Mutating a minibinder against a PLAT domain

The target is the PLAT domain-containing protein from Acetivibrio straminisolvens.

Target sequence: MDNFINRDEGLGICRLQVVIKTSNDLWSGTDDNVYMEIKFDDGEHKVYLNTDWHNDFERGDVDTFNINLPRRVQKSSIKSFEFYKKGSDDWKIEWIKISDIETGEVLCYEQGINRKLNLSGERVVISSGYWNDPV

Starting binder sequence: MIKKFTVDVGKYIVEVSKNEKINKVRIRVKDKKDGPGGVAMVPIIKGPLEEMKKLVEELDEEKAKELALEAVEEYEEIIKKNQ

In silico complex, binder last:
């Protein structure tokens, strides 16, 4: 029996679904521009999270974004998902879910984040560890 | 059984927990300035089942401190790069 020594983790990922819950708490929504940055082994990809026909990130909203990556990548090459906004408006994130659109695989689903972002430069970070080594 | 370790690392509180039934480890880095509820970073820990079992078996207070320090270092590097 021949085994496949050069094993990929599949075809890799080229499209993500990002779902973000804004807290129901008073004053949690924002009109400021919200961004996601995806860090890879060898670069990064910045995404403006906006839906043309809808006001995103209102209090209590669940917003869904379909994100094309600049190229197909293996899961192990994704190092972090980082969320931030511009401006001084408050924005309180309740949870974040990120999935591979093609396979439906949930890459992360982090509940109870509850961080309030109210200054430029602060970020909520999900460090993506597809881990092959012993700890 | 779920076991939790809370590690104080300078201006951060890091919660490290394990669930032995499902062989999972969770790390949450909290910035003290954000109060008790705000999570600044989540390092996602995944791996082959046998490696996760080993990690869960080895996870004690000393290992939790080690993981917490690594997580804080990672977060601070990210924040520093974005200054």
């Amino acid at each position: 029996m021949d085994n496949f020594i050069n094993r990929d983790e599949g075809l890799g990922i080229c499209r993500l679904q990002v779902v973000i819950k804004t807290s129901n708490d008073l004053w949690s929504g924002t009109d400021d521009n919200v961004y996601m940055e995806i860090k890879f082994d060898d670069g990064e990809h910045k995404v403006y999270l906006n839906t043309d026909w809808h006001n995103d990130f209102e209090r209590g909203d669940v917003d869904t974004f379909n994100i094309n990556l600049p190229r197909r990548v293996q899961k192990s090459s994704i190092k972090s998902f980082e969320f931030y906004k511009k401006g001084s408006d408050d924005w309180k994130i309740e949870w974040i879910k990120i999935s591979d659109i093609e396979t439906g695989e949930v890459l992360c689903y982090e509940q109870g984040i509850n961080r309030k972002l109210n200054l430029s430069g602060e970020r909520v970070v999900i460090s993506s560890g597809y881990w092959n080594d012993p700890v | 059984m779920i076991k939790k370790f809370t590690v104080d690392v300078g201006k951060y509180i890091v919660e490290v927990s394990k669930n032995e039934k499902i062989n999972k480890v969770r790390i949450r880095v909290k910035d003290k300035k954000d109060g008790p509820g705000g999570v600044a970073m989540v390092p996602i820990i995944k791996g082959p089942l046998e490696e996760m079992k080993k990690l869960v078996e080895e996870l004690d207070e000393e290992k939790a401190k080690e993981l917490a320090l690594e997580a804080v270092e990672e977060y601070e590097e990210i924040i520093k790069k974005n200054q």

Every structure and outcome here reflects a computer model's reading of the interface, and none is a laboratory measurement.

What happens when the binder's leucine 55 changes to glutamate in helix 1, and glutamate 74 to asparagine in helix 2?

Prediction: The variant ranks far worse than the starting design. Leu55 lay at the edge of target Trp131, and Glu74 hydrogen-bonded to target Ser127. The variant has no reliable binding pose, and either mutation could be responsible.

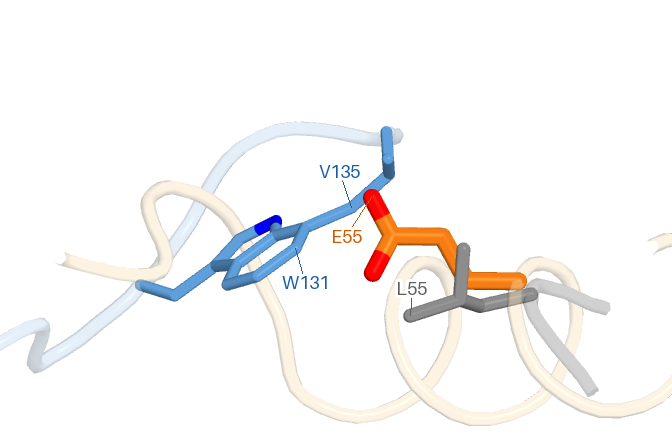
Leucine 55 to glutamate, overlaid on the earlier pose near Trp131 and Val135, with the old side chain gray, the new one orange and target residues blue. Here and below, any dashes link polar atoms that lie close in one sampled model; a bond that most other predictions lack is treated as absent in the text.

What about lysine 33 to arginine in a loop, with methionine 41 to isoleucine in strand 4?

Prediction: The pair is computed to be strongly unfavorable. Lys33 formed a salt bridge with target Glu122 near the like-charged Arg115, while Met41 packed against target Val125. Arginine keeps the charge and isoleucine stays hydrophobic, so shape may explain why the model cannot place this binder.

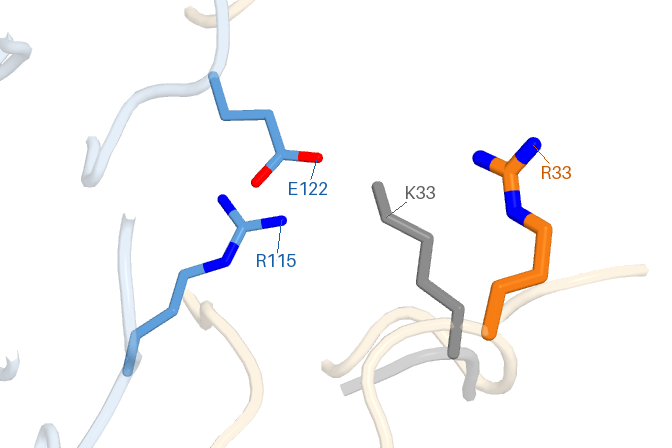
Lysine 33 to arginine, overlaid on the earlier pose near target Arg115 and Glu122.

How does mutating loop glycine 38 to glutamine affect the design?

Prediction: It ranks better and becomes the working design. Glycine only grazed the target, whereas glutamine packs against its Asn114 and Arg115 and hydrogen-bonds to the Lys116 backbone. A long, neutral, polar side chain seems to suit this positive patch. Elsewhere, binder Ile45 reaches target Tyr130 and binder Lys46 bonds to the Leu107 backbone, while binder Asp34 stops packing against Arg115.

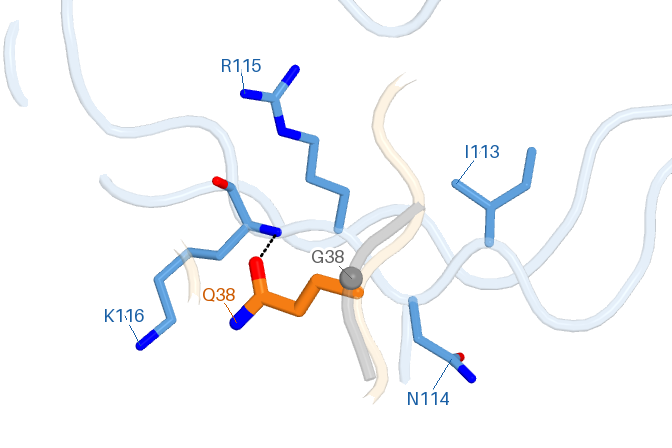
Glycine 38 to glutamine, with target Asn114, Arg115 and Lys116.

What does alanine 40 to serine do in strand 4?

Prediction: Predicted affinity falls sharply. Ala40 packed against target Arg115 and paired its backbone with target Val125. With serine, no dependable pose emerges, perhaps because the hydroxyl is poorly accommodated in this version of the interface.

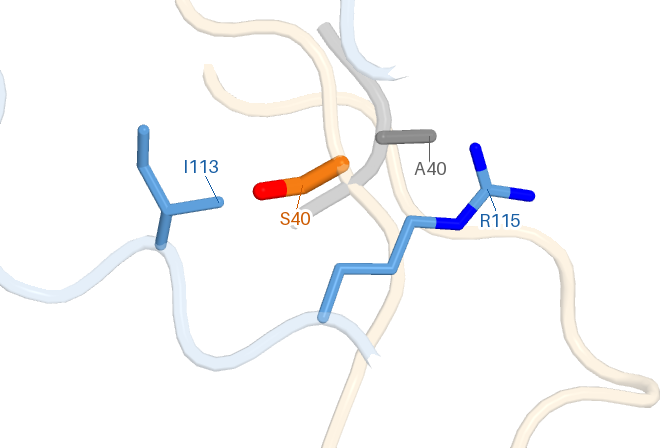
Alanine 40 to serine, overlaid on the earlier pose near target Ile113 and Arg115.

How does the loop respond to glycine 37 to isoleucine?

Prediction: The mutation is predicted to be highly deleterious. Gly37 only skimmed target Gly112, Ile113 and Asn114, so lost contacts hardly explain the uncertain placement. The loop may need a backbone conformation that a branched residue resists.

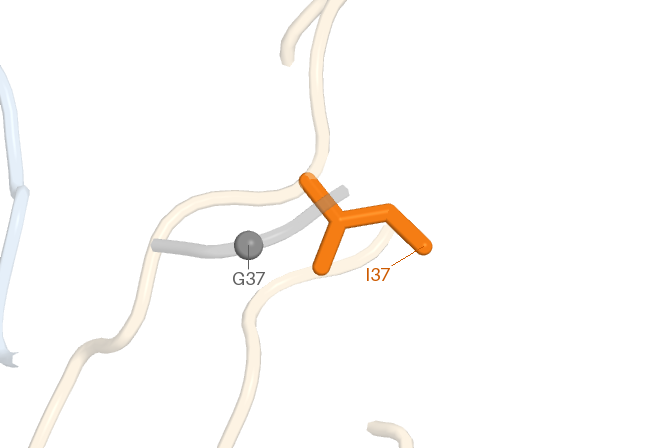
Glycine 37 to isoleucine, overlaid on the earlier pose.

What follows from proline 43 to tyrosine in strand 4?

Prediction: This variant ranks higher and is carried forward. Proline brushed target Ser127, while tyrosine lies along Ser127, Ser128 and Gly129. Replacing proline also frees a backbone NH, which may make the strand more regular. Binder Lys46 gains backbone pairing with Gly129, and binder Arg26 a salt bridge with target Glu110, although Ile44 and Ile45 lose their packing against target Ile126 and Tyr130.

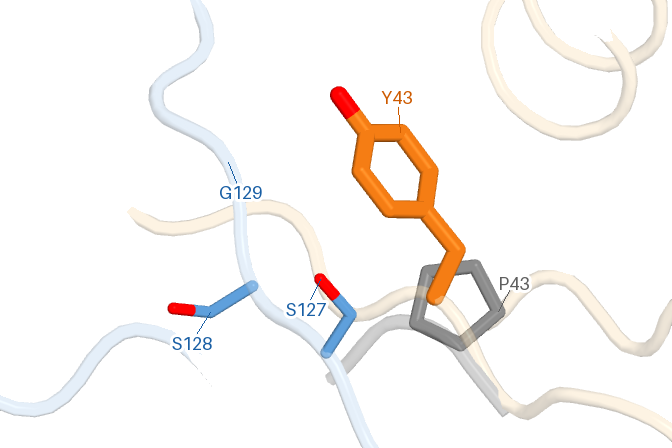
Proline 43 to tyrosine, with target Ser127, Ser128 and Gly129.

What if valine 42 changes to leucine in strand 4, and lysine 63 to tryptophan in helix 2?

Prediction: The variant ranks much lower. Like valine, Leu42 packs against target Glu110 and pairs with the backbone of Val125 and Ser127. Trp63 rests against target Trp131, which lysine scarcely reached. These contacts do not explain the decline.

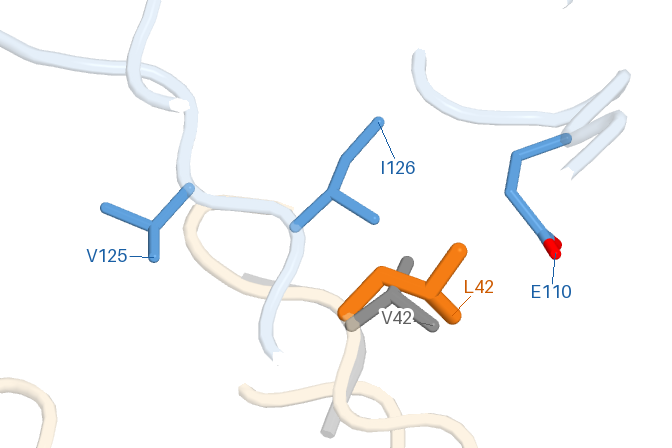
Valine 42 to leucine, with target Glu110, Val125 and Ile126.

How does glutamine 38 to aspartate fare alongside glutamate 51 to methionine in helix 1?

Prediction: Predicted affinity drops steeply, and the pose becomes uncertain. Aspartate could complement the target's positive patch, but may be too short to reproduce glutamine's bond to the Lys116 backbone. Glu51 had only glancing contact with target Trp131 and Asn132, though its mutation could also contribute.

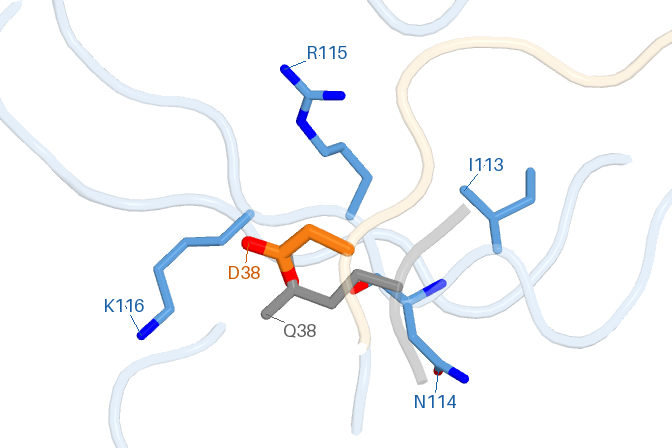
Glutamine 38 to aspartate, with target Asn114, Arg115 and Lys116.

What comes of lysine 46 to valine in strand 4, plus proline 48 to tyrosine in the following loop?

Prediction: Together they are computed to be very unfavorable. Lys46 paired with the backbone of target Gly129 and Trp131 and packed against Tyr130, while Pro48 had no lasting contact. The model finds no convincing arrangement, possibly because the strand's end or the loop is disturbed.

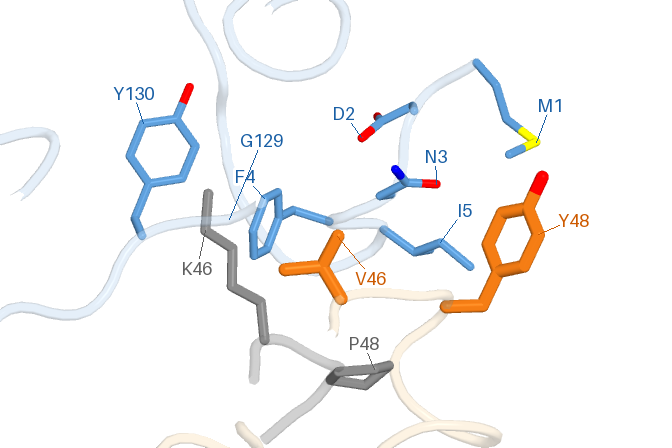
Lysine 46 to valine and proline 48 to tyrosine, with the target's N-terminal residues, Gly129 and Tyr130.

What is the effect of valine 42 to tyrosine alone?

Prediction: It ranks far worse, with no settled pose. Val42 sits against target Glu110 in the middle of the paired strand, where there may be little room for a ring. Crowding would also fit the leucine variant, though that carried a second mutation.

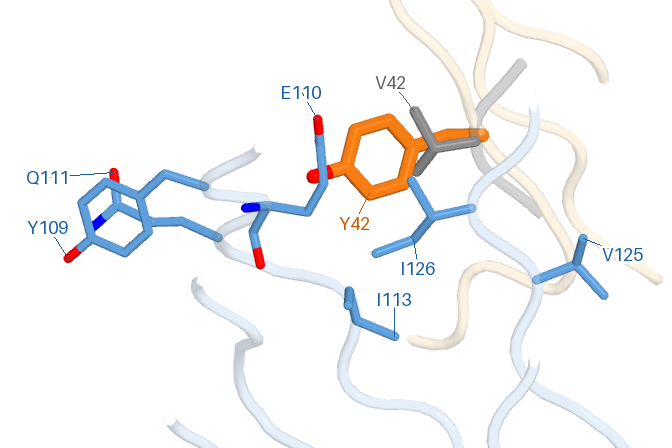
Valine 42 to tyrosine, overlaid on the earlier pose near target Glu110, Val125 and Ile126.

What about lysine 33 to alanine with leucine 55 to tryptophan?

Prediction: The pair is predicted to be roughly neutral, so the working design stands. Alanine removes a positive charge near target Arg115 and makes no lasting contact itself. Trp55 packs against target Trp131, as Leu55 does by now, so the extra bulk brings no evident gain.

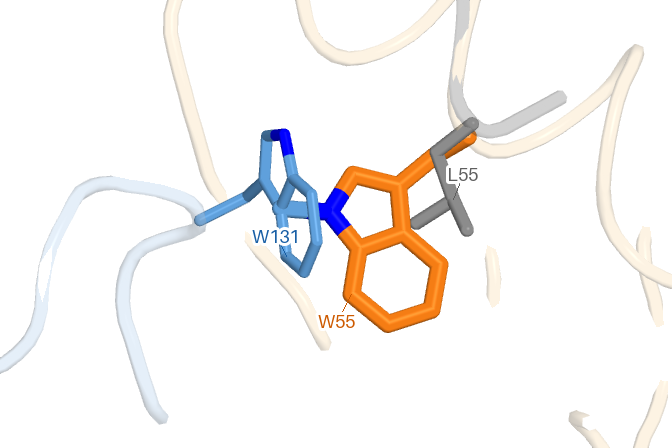
Leucine 55 to tryptophan, with target Trp131.

How does glutamine 38 to lysine compare?

Prediction: It ranks much lower and cannot be placed reliably. Glutamine fitted against target Asn114, Arg115 and Lys116, where lysine would add another positive charge. Repulsion is plausible, but the aspartate variant suggests that shape and hydrogen bonding may matter too.

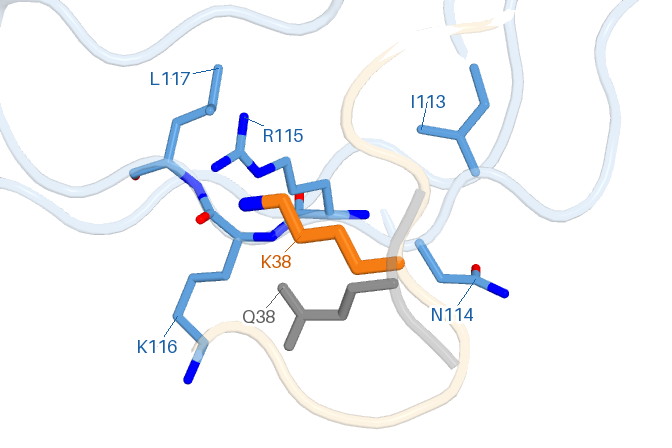
Glutamine 38 to lysine, overlaid on the earlier pose near target Arg115 and Lys116.

What happens with alanine 40 to glycine?

Prediction: The mutation is predicted to be strongly deleterious, leaving the pose unresolved. Glycine removes the methyl group that touched target Arg115, and its flexibility may loosen the backbone pairing with Val125.

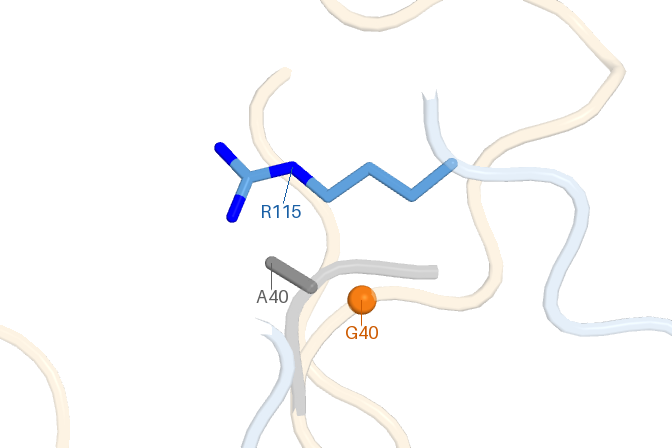
Alanine 40 to glycine, overlaid on the earlier pose near target Arg115.

What if alanine 40 to serine is combined with glutamate 51 to alanine?

Prediction: Predicted affinity rises, and both mutations enter the working design. Ser40 keeps the Val125 pairing and hydrogen-bonds to target Arg115, while binder Tyr75 loses its bond to that arginine. Ala51 remains peripheral, near target Trp131, Asn132 and Asp133. Serine alone fared badly before Tyr43 was present, so its effect apparently depends on context, and neither mutation can take sole credit.

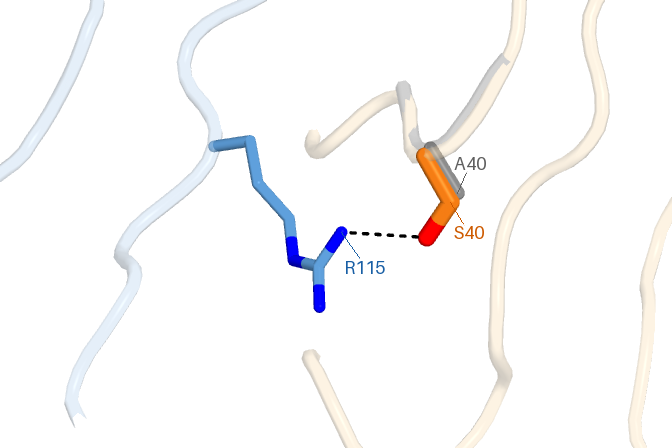
Alanine 40 to serine, with target Arg115.

What results from tyrosine 43 to lysine, with glutamate 70 to lysine in helix 2?

Prediction: The pair is computed to be favorable and is kept. Lys43 packs only against target Ser127, so tyrosine's broader coverage seems dispensable. Binder Ile45 gains packing against Gly129, Lys46 loses it against Ser128, and position 70 has no steady contact before or after. Added positive charge may suit this acidic target, but the contacts give no clear explanation.

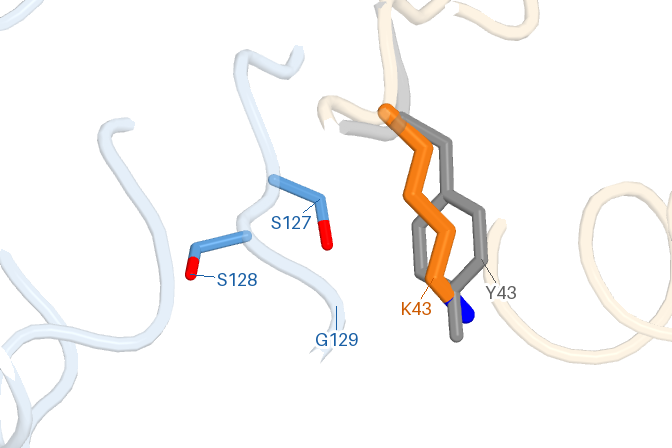
Tyrosine 43 to lysine, with target Ser127, Ser128 and Gly129.

What does tyrosine 75 to phenylalanine do in helix 2?

Prediction: The variant ranks far worse and has no trustworthy pose. Tyr75 packed against target Val125, and phenylalanine removes only its hydroxyl. The bond to Arg115 was already gone, so the contacts leave this result unexplained.

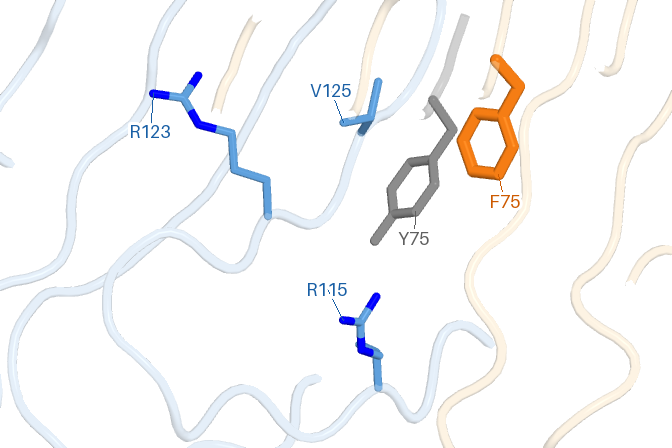
Tyrosine 75 to phenylalanine, overlaid on the earlier pose near target Arg115, Arg123 and Val125.

The best design carries Gln38, Ser40, Lys43, Ala51 and Lys70. It ranks far better than the start, and its interface is predicted with confidence.

Final binder sequence: MIKKFTVDVGKYIVEVSKNEKINKVRIRVKDKKDGPGQVSMVKIIKGPLEAMKKLVEELDEEKAKELALKAVEEYEEIIKKNQ

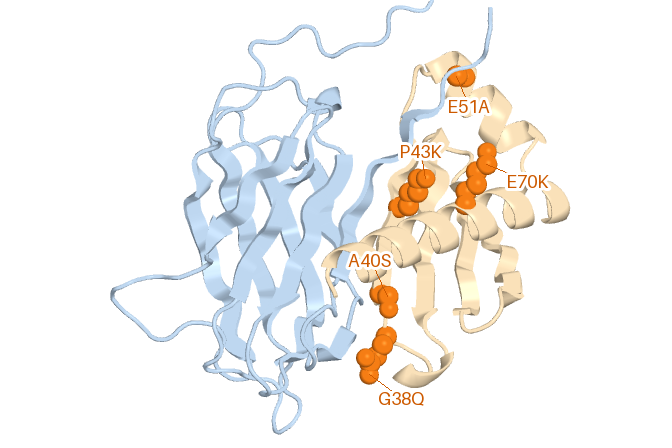
The final complex, with the target pale blue, the binder pale orange and the changed side chains as orange spheres.

The predictions favor a binder whose strand 4, from Val39 to Lys46, pairs backbone to backbone with target Ile113 and the stretch from Val125 to Trp131. Binder Met41, Tyr75 and Ile78 cover target Val125, while Ile45, Leu55 and Lys63 pack against Trp131. Binder Arg26 and Arg28 meet the charge of target Glu110, and Asp34 that of Arg115.

The modelled preferences are glycine at 37, neutral glutamine at 38, compact valine at 42, tyrosine or lysine over proline at 43, and tyrosine at 75. Position 40 favors a small side chain, with serine succeeding only alongside Ala51 in the later background. The predictions argue against isoleucine at 37, charge at 38, glycine at 40, bulk at 42 and removal of the Tyr75 hydroxyl.